Engineer: The binder covers a surface on Dps, the DNA starvation/stationary phase protection protein from Myxococcia, made of several helices and a loop.

The target sequence is: MNLRFPSHISLSEKNRSQLVDVLNAQLANALDLWSQLKQAHWNLRGRFFISRHELFDALAEHLQQHADDLAERASALGGYAQGTVRLAAHNSTLEEHDLGAVNGQAHVQSLVARYAAHSASLRIAIGTSQTMGDPASEDLLSGQLREVEKDMWFLESHLAD

The starting minibinder is: HHHSSSDESERRDRRIERFLRRALPALKSILEDAQSGGGDDSDAVRARAFNALQQIREYIEEFASDPQTRRRLSRLVDELEAEFQQ

Co-folded model of the target and the binder:
């Protein structure tokens, strides 16, 4: 049982505990992806530098907000958010960024693959929240999925050339 | 080099398995409750749970690295689905 605090949210302790685990898994992925976007932002060289440099940073800000919202939902359900660097490394299901990438296309290709994995993991979390009767977590996760898919489209559009 | 890459894939597959072992019991619990409770809601709940199981199957096939791990995790999904089908 991973509940540490009381909660008056109208869900059973069993369901709240399982939702907290699902939310913490998505929190780890969000923090990991934030760091990969920043890694690309810091190490990008080459063509379209300014647009890609600024794009990666703007996308990282989206993941930062996603992480905060996931952590706070887990806390509201009575859980303990697991958001340190070490916890994210321990729990994230994402593959590491291509640490050999230099040019923007290499960075974008790596990030698109991580976005696809994060998107797929979010869909599982949405389905789990839905089956557990938690419309608030389902709505939160669905909103994040919409933004992740829009951001993935932005990244993919840099691969057209 | 090969050792390092293989080790990372194995660690990531363990993290995927850990994530799924949290999600699958949630779905099983819901299916158990729907089977016990009966009523009109139970068909809709079962349909949503089976849809979630299918999403998990697709996730395993695309993102788990080791073929033996993919087969093992997919069998867990298949067994759960079969347990609650009519």
């Amino acid at each position: 049982m991973n509940l540490r605090f009381p909660s008056h949210i109208s869900l059973s302790e069993k369901n709240r505990s399982q939702l907290v685990d699902v939310l913490n898994a998505q929190l780890a992925n969000a923090l990991d992806l934030w760091s990969q976007l920043k890694q690309a932002h810091w190490n990008l060289r080459g063509r379209f530098f300014i647009s890609r440099h600024e794009l990666f940073d703007a996308l990282a800000e989206h993941l930062q907000q996603h992480a905060d919202d996931l952590a706070e939902r887990a806390s509201a359900l009575g859980g303990y958010a697991q958001g340190t660097v070490r916890l994210a490394a321990h729990n994230s299901t994402l593959e590491e960024h291509d640490l050999g990438a230099v040019n923007g296309q290499a960075h974008v290709q790596s990030l698109v693959a991580r976005y696809a994995a994060h998107s797929a993991s979010l869909r599982i979390a949405i389905g789990t929240s839905q089956t557990m009767g938690d419309p608030a977590s389902e709505d939160l996760l669905s909103g994040q999925l919409r933004e992740v898919e829009k951001d993935m489209w932005f990244l993919e559009s840099h691969l057209a050339d | 080099h090969h050792h390092s890459s293989s080790d990372e894939s194995e660690r990531r597959d363990r993290r995927i398995e850990r994530f799924l072992r949290r999600a699958l019991p949630a779905l099983k619990s819901i299916l158990e409750d729907a089977q016990s409770g009966g009523g009109d809601d139970s068909d809709a709940v079962r349909a949503r749970a089976f849809n979630a199981l299918q999403q998990i199957r697709e996730y395993i096939e695309e993102f788990a690295s080791d073929p033996q791990t993919r087969r093992r995790l997919s069998r867990l999904v298949d067994e759960l689905e079969a347990e609650f089908q009519q």

How do they meet?

Analyst: The binder's first helix runs from the target's loop around Thr93 to its Lys14 and Met132. The second lies along the target helix bearing Ala120 and Ile124. All structures and effects here come from computation, not experiment. Each design is compared with the parent sequence, the best so far.

Engineer: Does putting tyrosine in place of both Ile16 and Arg48 in the binder do anything to binding?

Analyst: Yes, it is predicted to weaken it greatly, so the parent stays. Ile16 rests against target Thr93, and Arg48 against target Gln130. The variant cannot be placed reliably on the target, so contacts cannot explain the loss or assign it to either tyrosine.

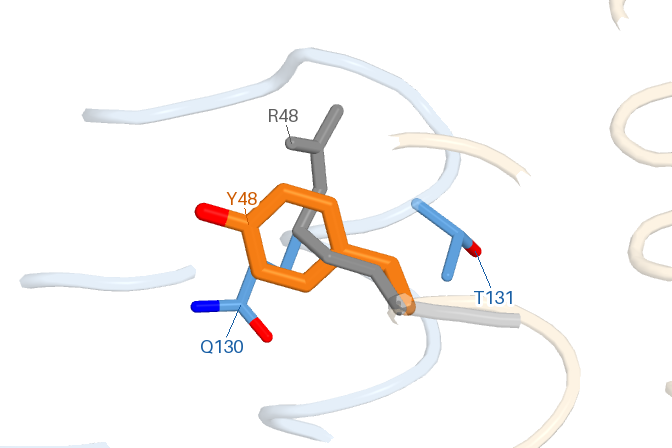
Tyrosine (orange) in place of Arg48 (gray) is overlaid on the parent's pose, with target Gln130 and Thr131 in blue. Dashes in these pictures mark polar contacts in a single prediction; the text goes by what most predictions agree on, which may be fewer bonds.

Engineer: With alanine in place of Pro25, does the binder become less sticky?

Analyst: No, it is predicted to become much stickier, and this is the new parent sequence. Either residue only grazes target Gln18, but binder Arg15 now touches target His90, and binder Arg18 hydrogen-bonds to target Asn91. Proline lacks the amide hydrogen a helix needs, so alanine probably lets the first helix sit better.

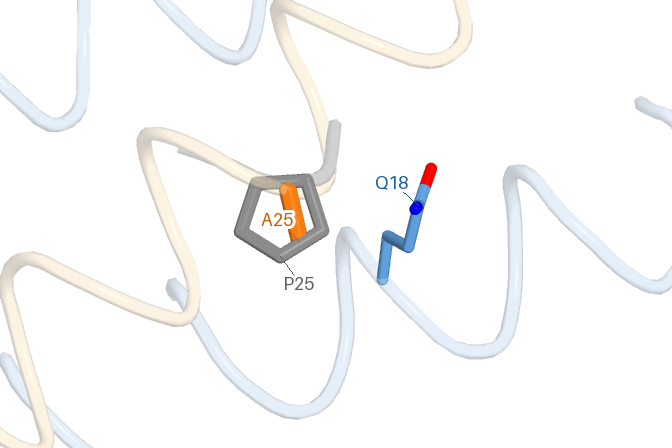
Alanine in place of Pro25 is shown with target Gln18.

Engineer: Is binding lost with leucine in place of Phe19?

Analyst: Yes, predicted binding declines, so Phe19 stays. Its ring lies against target Ala25, Thr93, Ser121 and Ile124, whereas leucine only brushes target Gln26, Thr93 and Ser121. Binder Tyr59 also loses its hydrogen bond to that threonine. Leucine seems too small to span this patch.

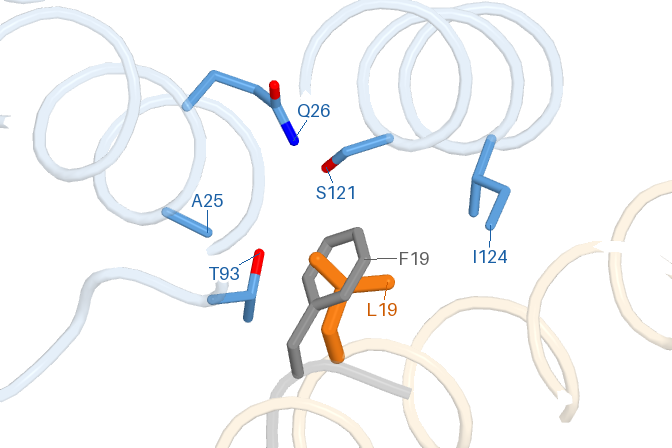
Leucine in place of Phe19 is shown with target Ala25, Gln26, Thr93, Ser121 and Ile124.

Engineer: Consider tyrosine in place of Ala26, with threonine in place of Arg48. Worth it?

Analyst: Not for binding; little change is expected, and neither is kept. Alanine touches target Gln18, while tyrosine also reaches Asp21, Val22 and Met132, hydrogen-bonding to the aspartate. Threonine keeps target Gln130 and adds Thr131. However, binder Arg22 leaves target Asp21 and binder Ile30 leaves target Met132, which may cancel the gains.

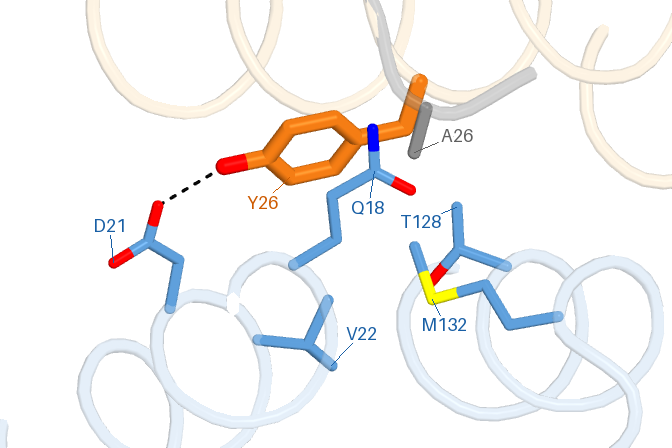
Tyrosine in place of Ala26 is shown with target Gln18, Asp21, Val22 and Met132.

Engineer: Valine in place of Phe19, plus lysine in place of Leu27: good idea or bad?

Analyst: Bad idea; modelled binding drops, and the parent stands. Lysine turns a packing contact with target Thr131 into a hydrogen bond, but valine only skims target Ala25 and Thr93. That fits a need for the large ring, though lysine may share the blame.

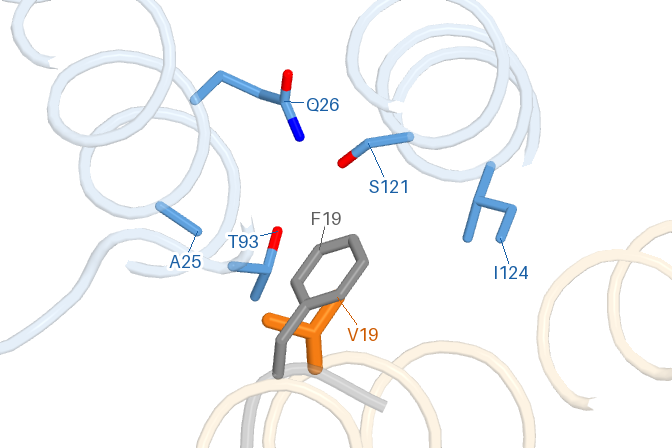
Valine in place of Phe19 is shown with target Ala25, Thr93, Ser121 and Ile124.

Engineer: What would you expect from alanine in place of Gln54?

Analyst: Expect roughly unchanged binding. Neither side chain at this second-helix position makes lasting contact with the target, and the parent keeps glutamine.

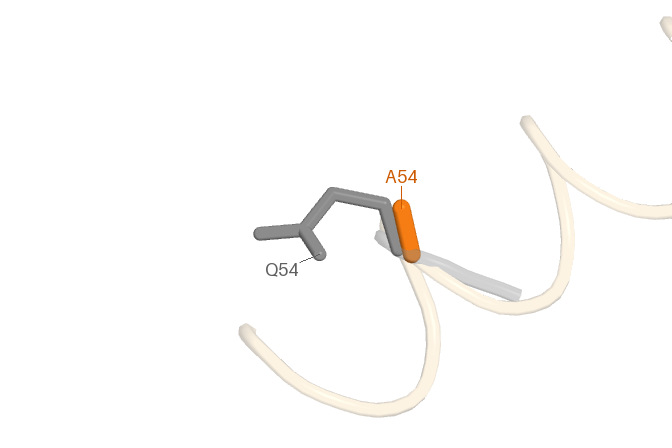
Alanine in place of Gln54 is shown with no target residue near enough to draw.

Engineer: Do asparagine in place of Ser29 and valine in place of Ala52 affect binding at all?

Analyst: Yes, they are predicted to strengthen it, and both join the parent sequence. Asparagine leans on target Lys14, where serine makes a hydrogen bond. Valine, like alanine, sits against target Gly127, and may better fill the space over a residue with no side chain. Neither replacement can be credited alone.

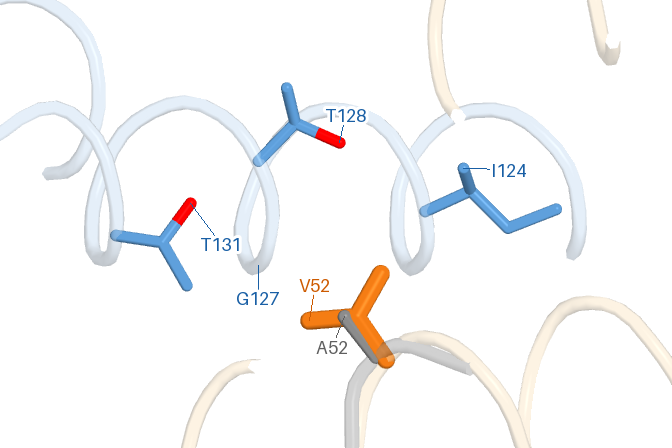
Valine in place of Ala52 is shown with target Ile124, Gly127, Thr128 and Thr131.

Engineer: With threonine in place of Ile16 and leucine in place of Arg18, is the binder less sticky?

Analyst: Yes, less sticky by prediction, so both are dropped. Threonine retains little of isoleucine's contact with target Thr93. Arginine hydrogen-bonds to target Asn91 and the His90 backbone, which leucine's hydrocarbon side chain cannot do. Either loss could matter.

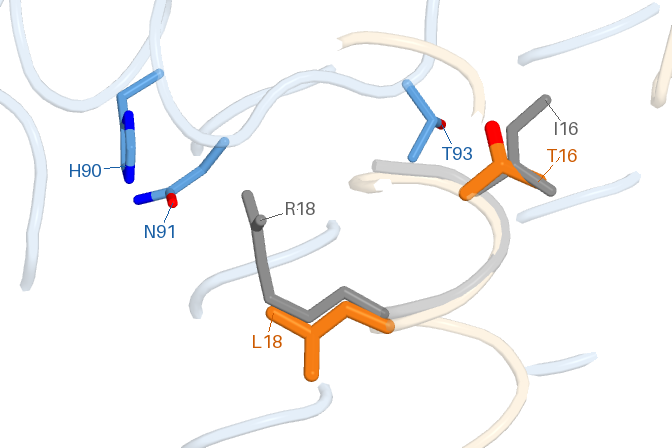
Leucine in place of Arg18 and threonine in place of Ile16 are shown with target His90, Asn91 and Thr93.

Engineer: Is binding lost with lysine in place of Ala26 and glutamate in place of Ala49?

Analyst: Yes, computed binding declines, and the parent stays. Lysine keeps alanine's contacts with target Gln18 and Met132, adding Val22 and a salt bridge to Asp21. Glutamate presses on target Thr131, which Ala49 hardly reaches. But binder Arg22 loses target Asp21 and binder Leu27 loses target Thr131, so the longer side chains may displace their neighbours.

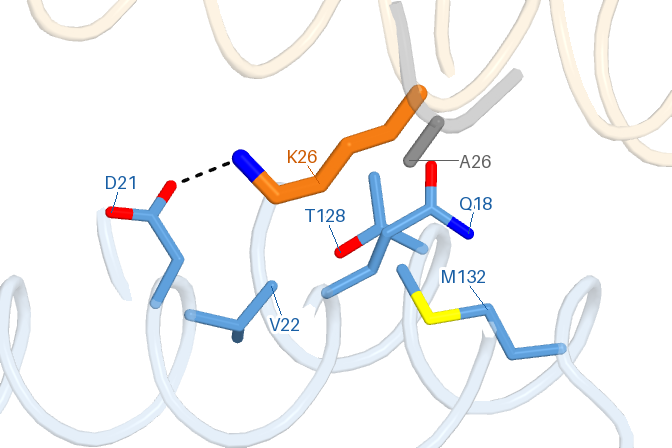
Lysine in place of Ala26 is shown with target Gln18, Asp21, Val22 and Met132.

Engineer: Are serine in place of Arg18 and phenylalanine in place of Leu20 worth making?

Analyst: Probably not; binding is predicted to fall, so neither is kept. Serine gives up target His90 and Asn91. The new ring settles on target Ile124, which leucine only grazes, while binder Phe19 loses target Thr93, Ser121 and Ile124. The adjacent rings may compete for space.

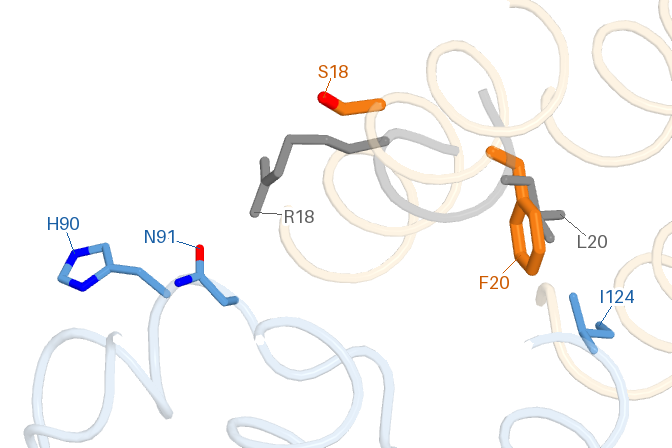
Serine in place of Arg18 and phenylalanine in place of Leu20 are shown with target His90, Asn91 and Ile124.

Engineer: Alanine in place of Arg18, with leucine in place of Gln55: good or bad for binding?

Analyst: Neither, really. Predicted binding holds steady, and the parent is unchanged. Alanine loses target His90 and Asn91, while leucine fits against target Arg123 and Ile124, which glutamine scarcely meets. A gain may offset a loss, or Arg18 may matter less than its contacts suggest.

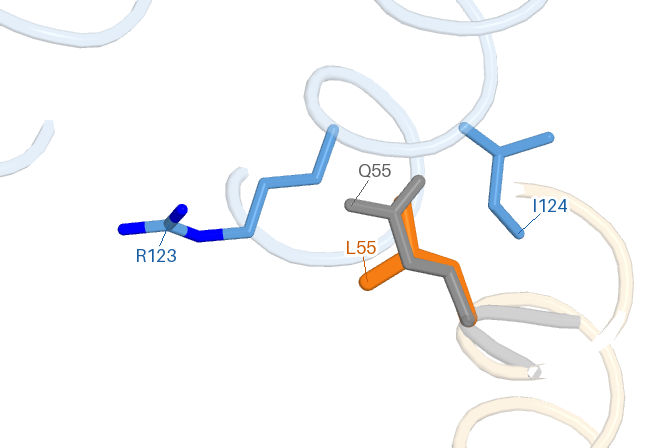
Leucine in place of Gln55 is shown with target Arg123 and Ile124.

Engineer: What should I expect from asparagine in place of Gln55?

Analyst: Expect about the same binding, so the parent stands. The shorter amide, like glutamine, makes only glancing contact with target Arg123 and Ile124.

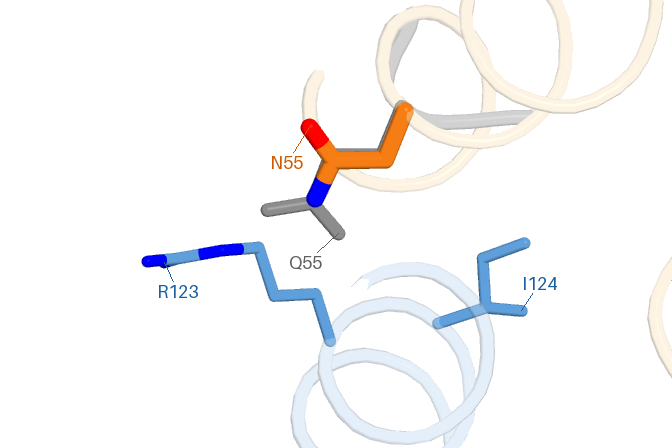
Asparagine in place of Gln55 is shown with target Arg123 and Ile124.

Engineer: Do asparagine in place of Ala23 and leucine in place of Gln55 change binding?

Analyst: Yes, they are predicted to strengthen it, and both enter the parent sequence. Alanine hardly reaches target Ile124 and Thr128, whereas asparagine rests on the first and hydrogen-bonds to the second. Leucine again covers target Arg123 and Ile124. Pairing a hydroxyl and burying hydrocarbon could both help, but neither replacement appears alone.

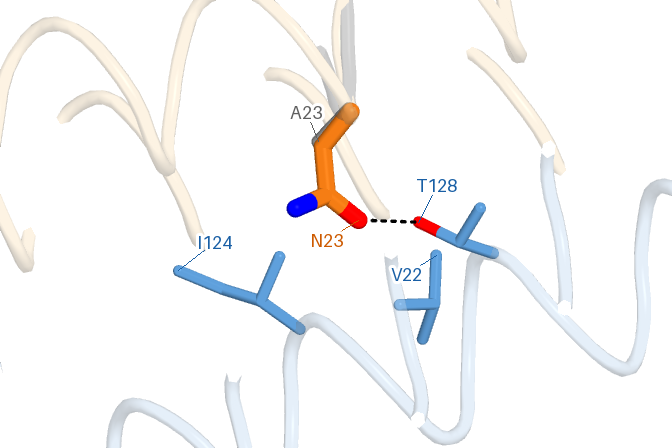
Asparagine in place of Ala23 is shown with target Val22, Ile124 and Thr128.

Engineer: Does lysine in place of Asp41 make the binder less sticky?

Analyst: No, it is modelled as about equally sticky, and Asp41 stays. Neither residue holds a target contact, which probably explains why reversing the charge does so little.

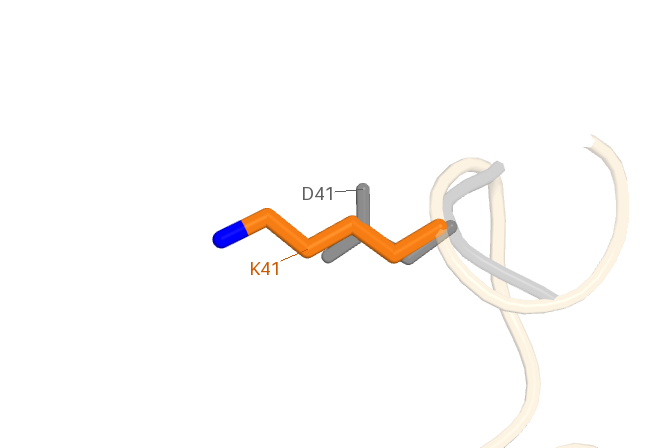
Lysine in place of Asp41 is shown with no target residue near enough to draw.

Engineer: Is binding lost with valine in place of Arg12?

Analyst: No, it is predicted to be preserved, though valine is not adopted. It still touches target Glu95 but gives up arginine's contact with target Thr93, including a backbone hydrogen bond. That bond appears dispensable.

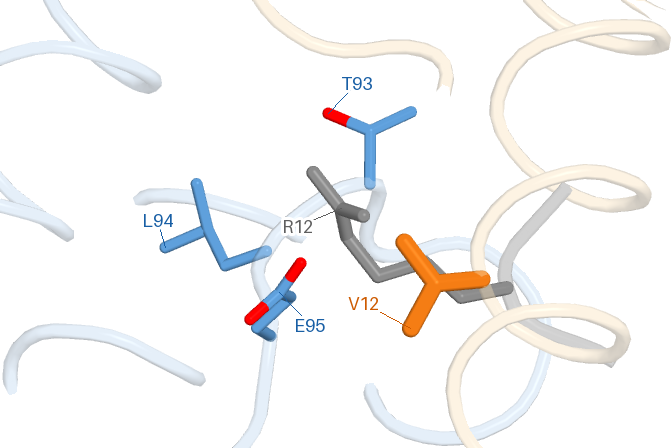
Valine in place of Arg12 is shown with target Thr93, Leu94 and Glu95.

Engineer: Consider asparagine in place of both Arg48 and Val52. Worth it?

Analyst: Probably not; binding is predicted to fall, and the parent stays. Asn48 retains little of arginine's contact with target Gln130. Asn52 remains over target Gly127 and adds hydrogen bonds to target Thr128 and the Ile124 backbone. These may not repay the cost of stripping water from an amide, though losing Arg48 could also contribute.

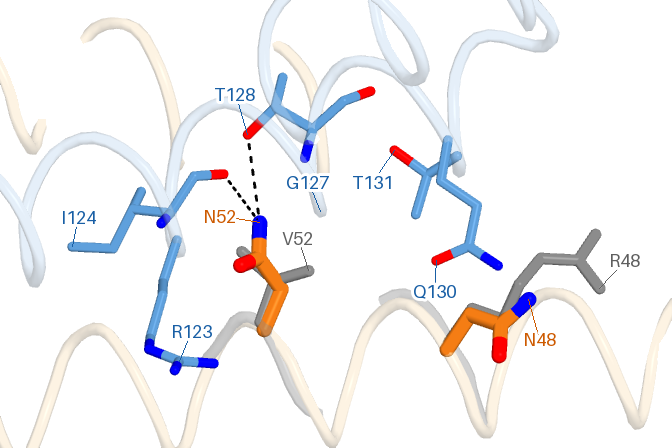
Asparagines in place of Val52 and Arg48 are shown with target Ile124, Gly127, Thr128 and Gln130.

Engineer: Which design is best overall?

Analyst: The one with alanine in place of Pro25, asparagine in place of both Ala23 and Ser29, valine in place of Ala52 and leucine in place of Gln55. It is predicted to bind far better than the start, and its interface is modelled with confidence.

Its sequence is: HHHSSSDESERRDRRIERFLRRNLAALKNILEDAQSGGGDDSDAVRARAFNVLQLIREYIEEFASDPQTRRRLSRLVDELEAEFQQ

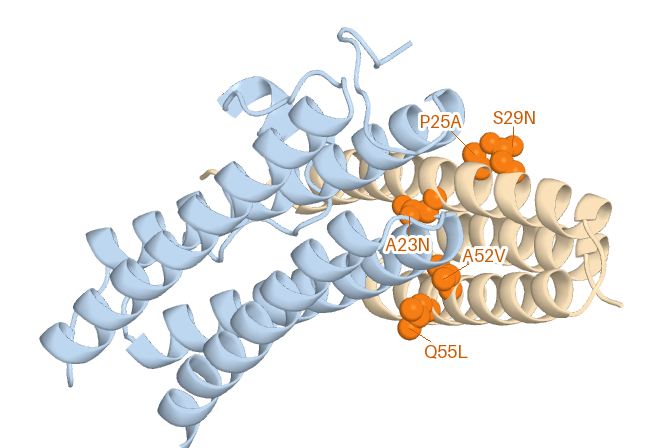
The final complex shows the target in pale blue, the binder in pale orange and side chains differing from the start as orange spheres.

Engineer: What does this target want from a binder?

Analyst: The predictions favor hydrophobic cover around target Ile124, supplied by binder Phe19, Leu55, Ile56 and Tyr59, with binder Phe63 on the nearby alanines. The last three are never varied, so their case rests on contacts. The predictions also favor helix-friendly alanine at binder position 25, compact Val52 together with polar Asn29, and Leu55 together with Asn23, a partner for target Thr128. Near the loop, binder Arg15 and Arg18 donate hydrogen bonds to the target's backbone, while positions 12, 41 and 54 tolerate the replacements tried.

They disfavor proline at binder position 25 and smaller aliphatic residues at 19. Paired replacements argue less firmly against changing Ile16, adding a ring at 20 or making 52 polar. Added hydrogen bonds and salt bridges do not ensure better predicted binding, especially when neighbouring side chains lose their own contacts.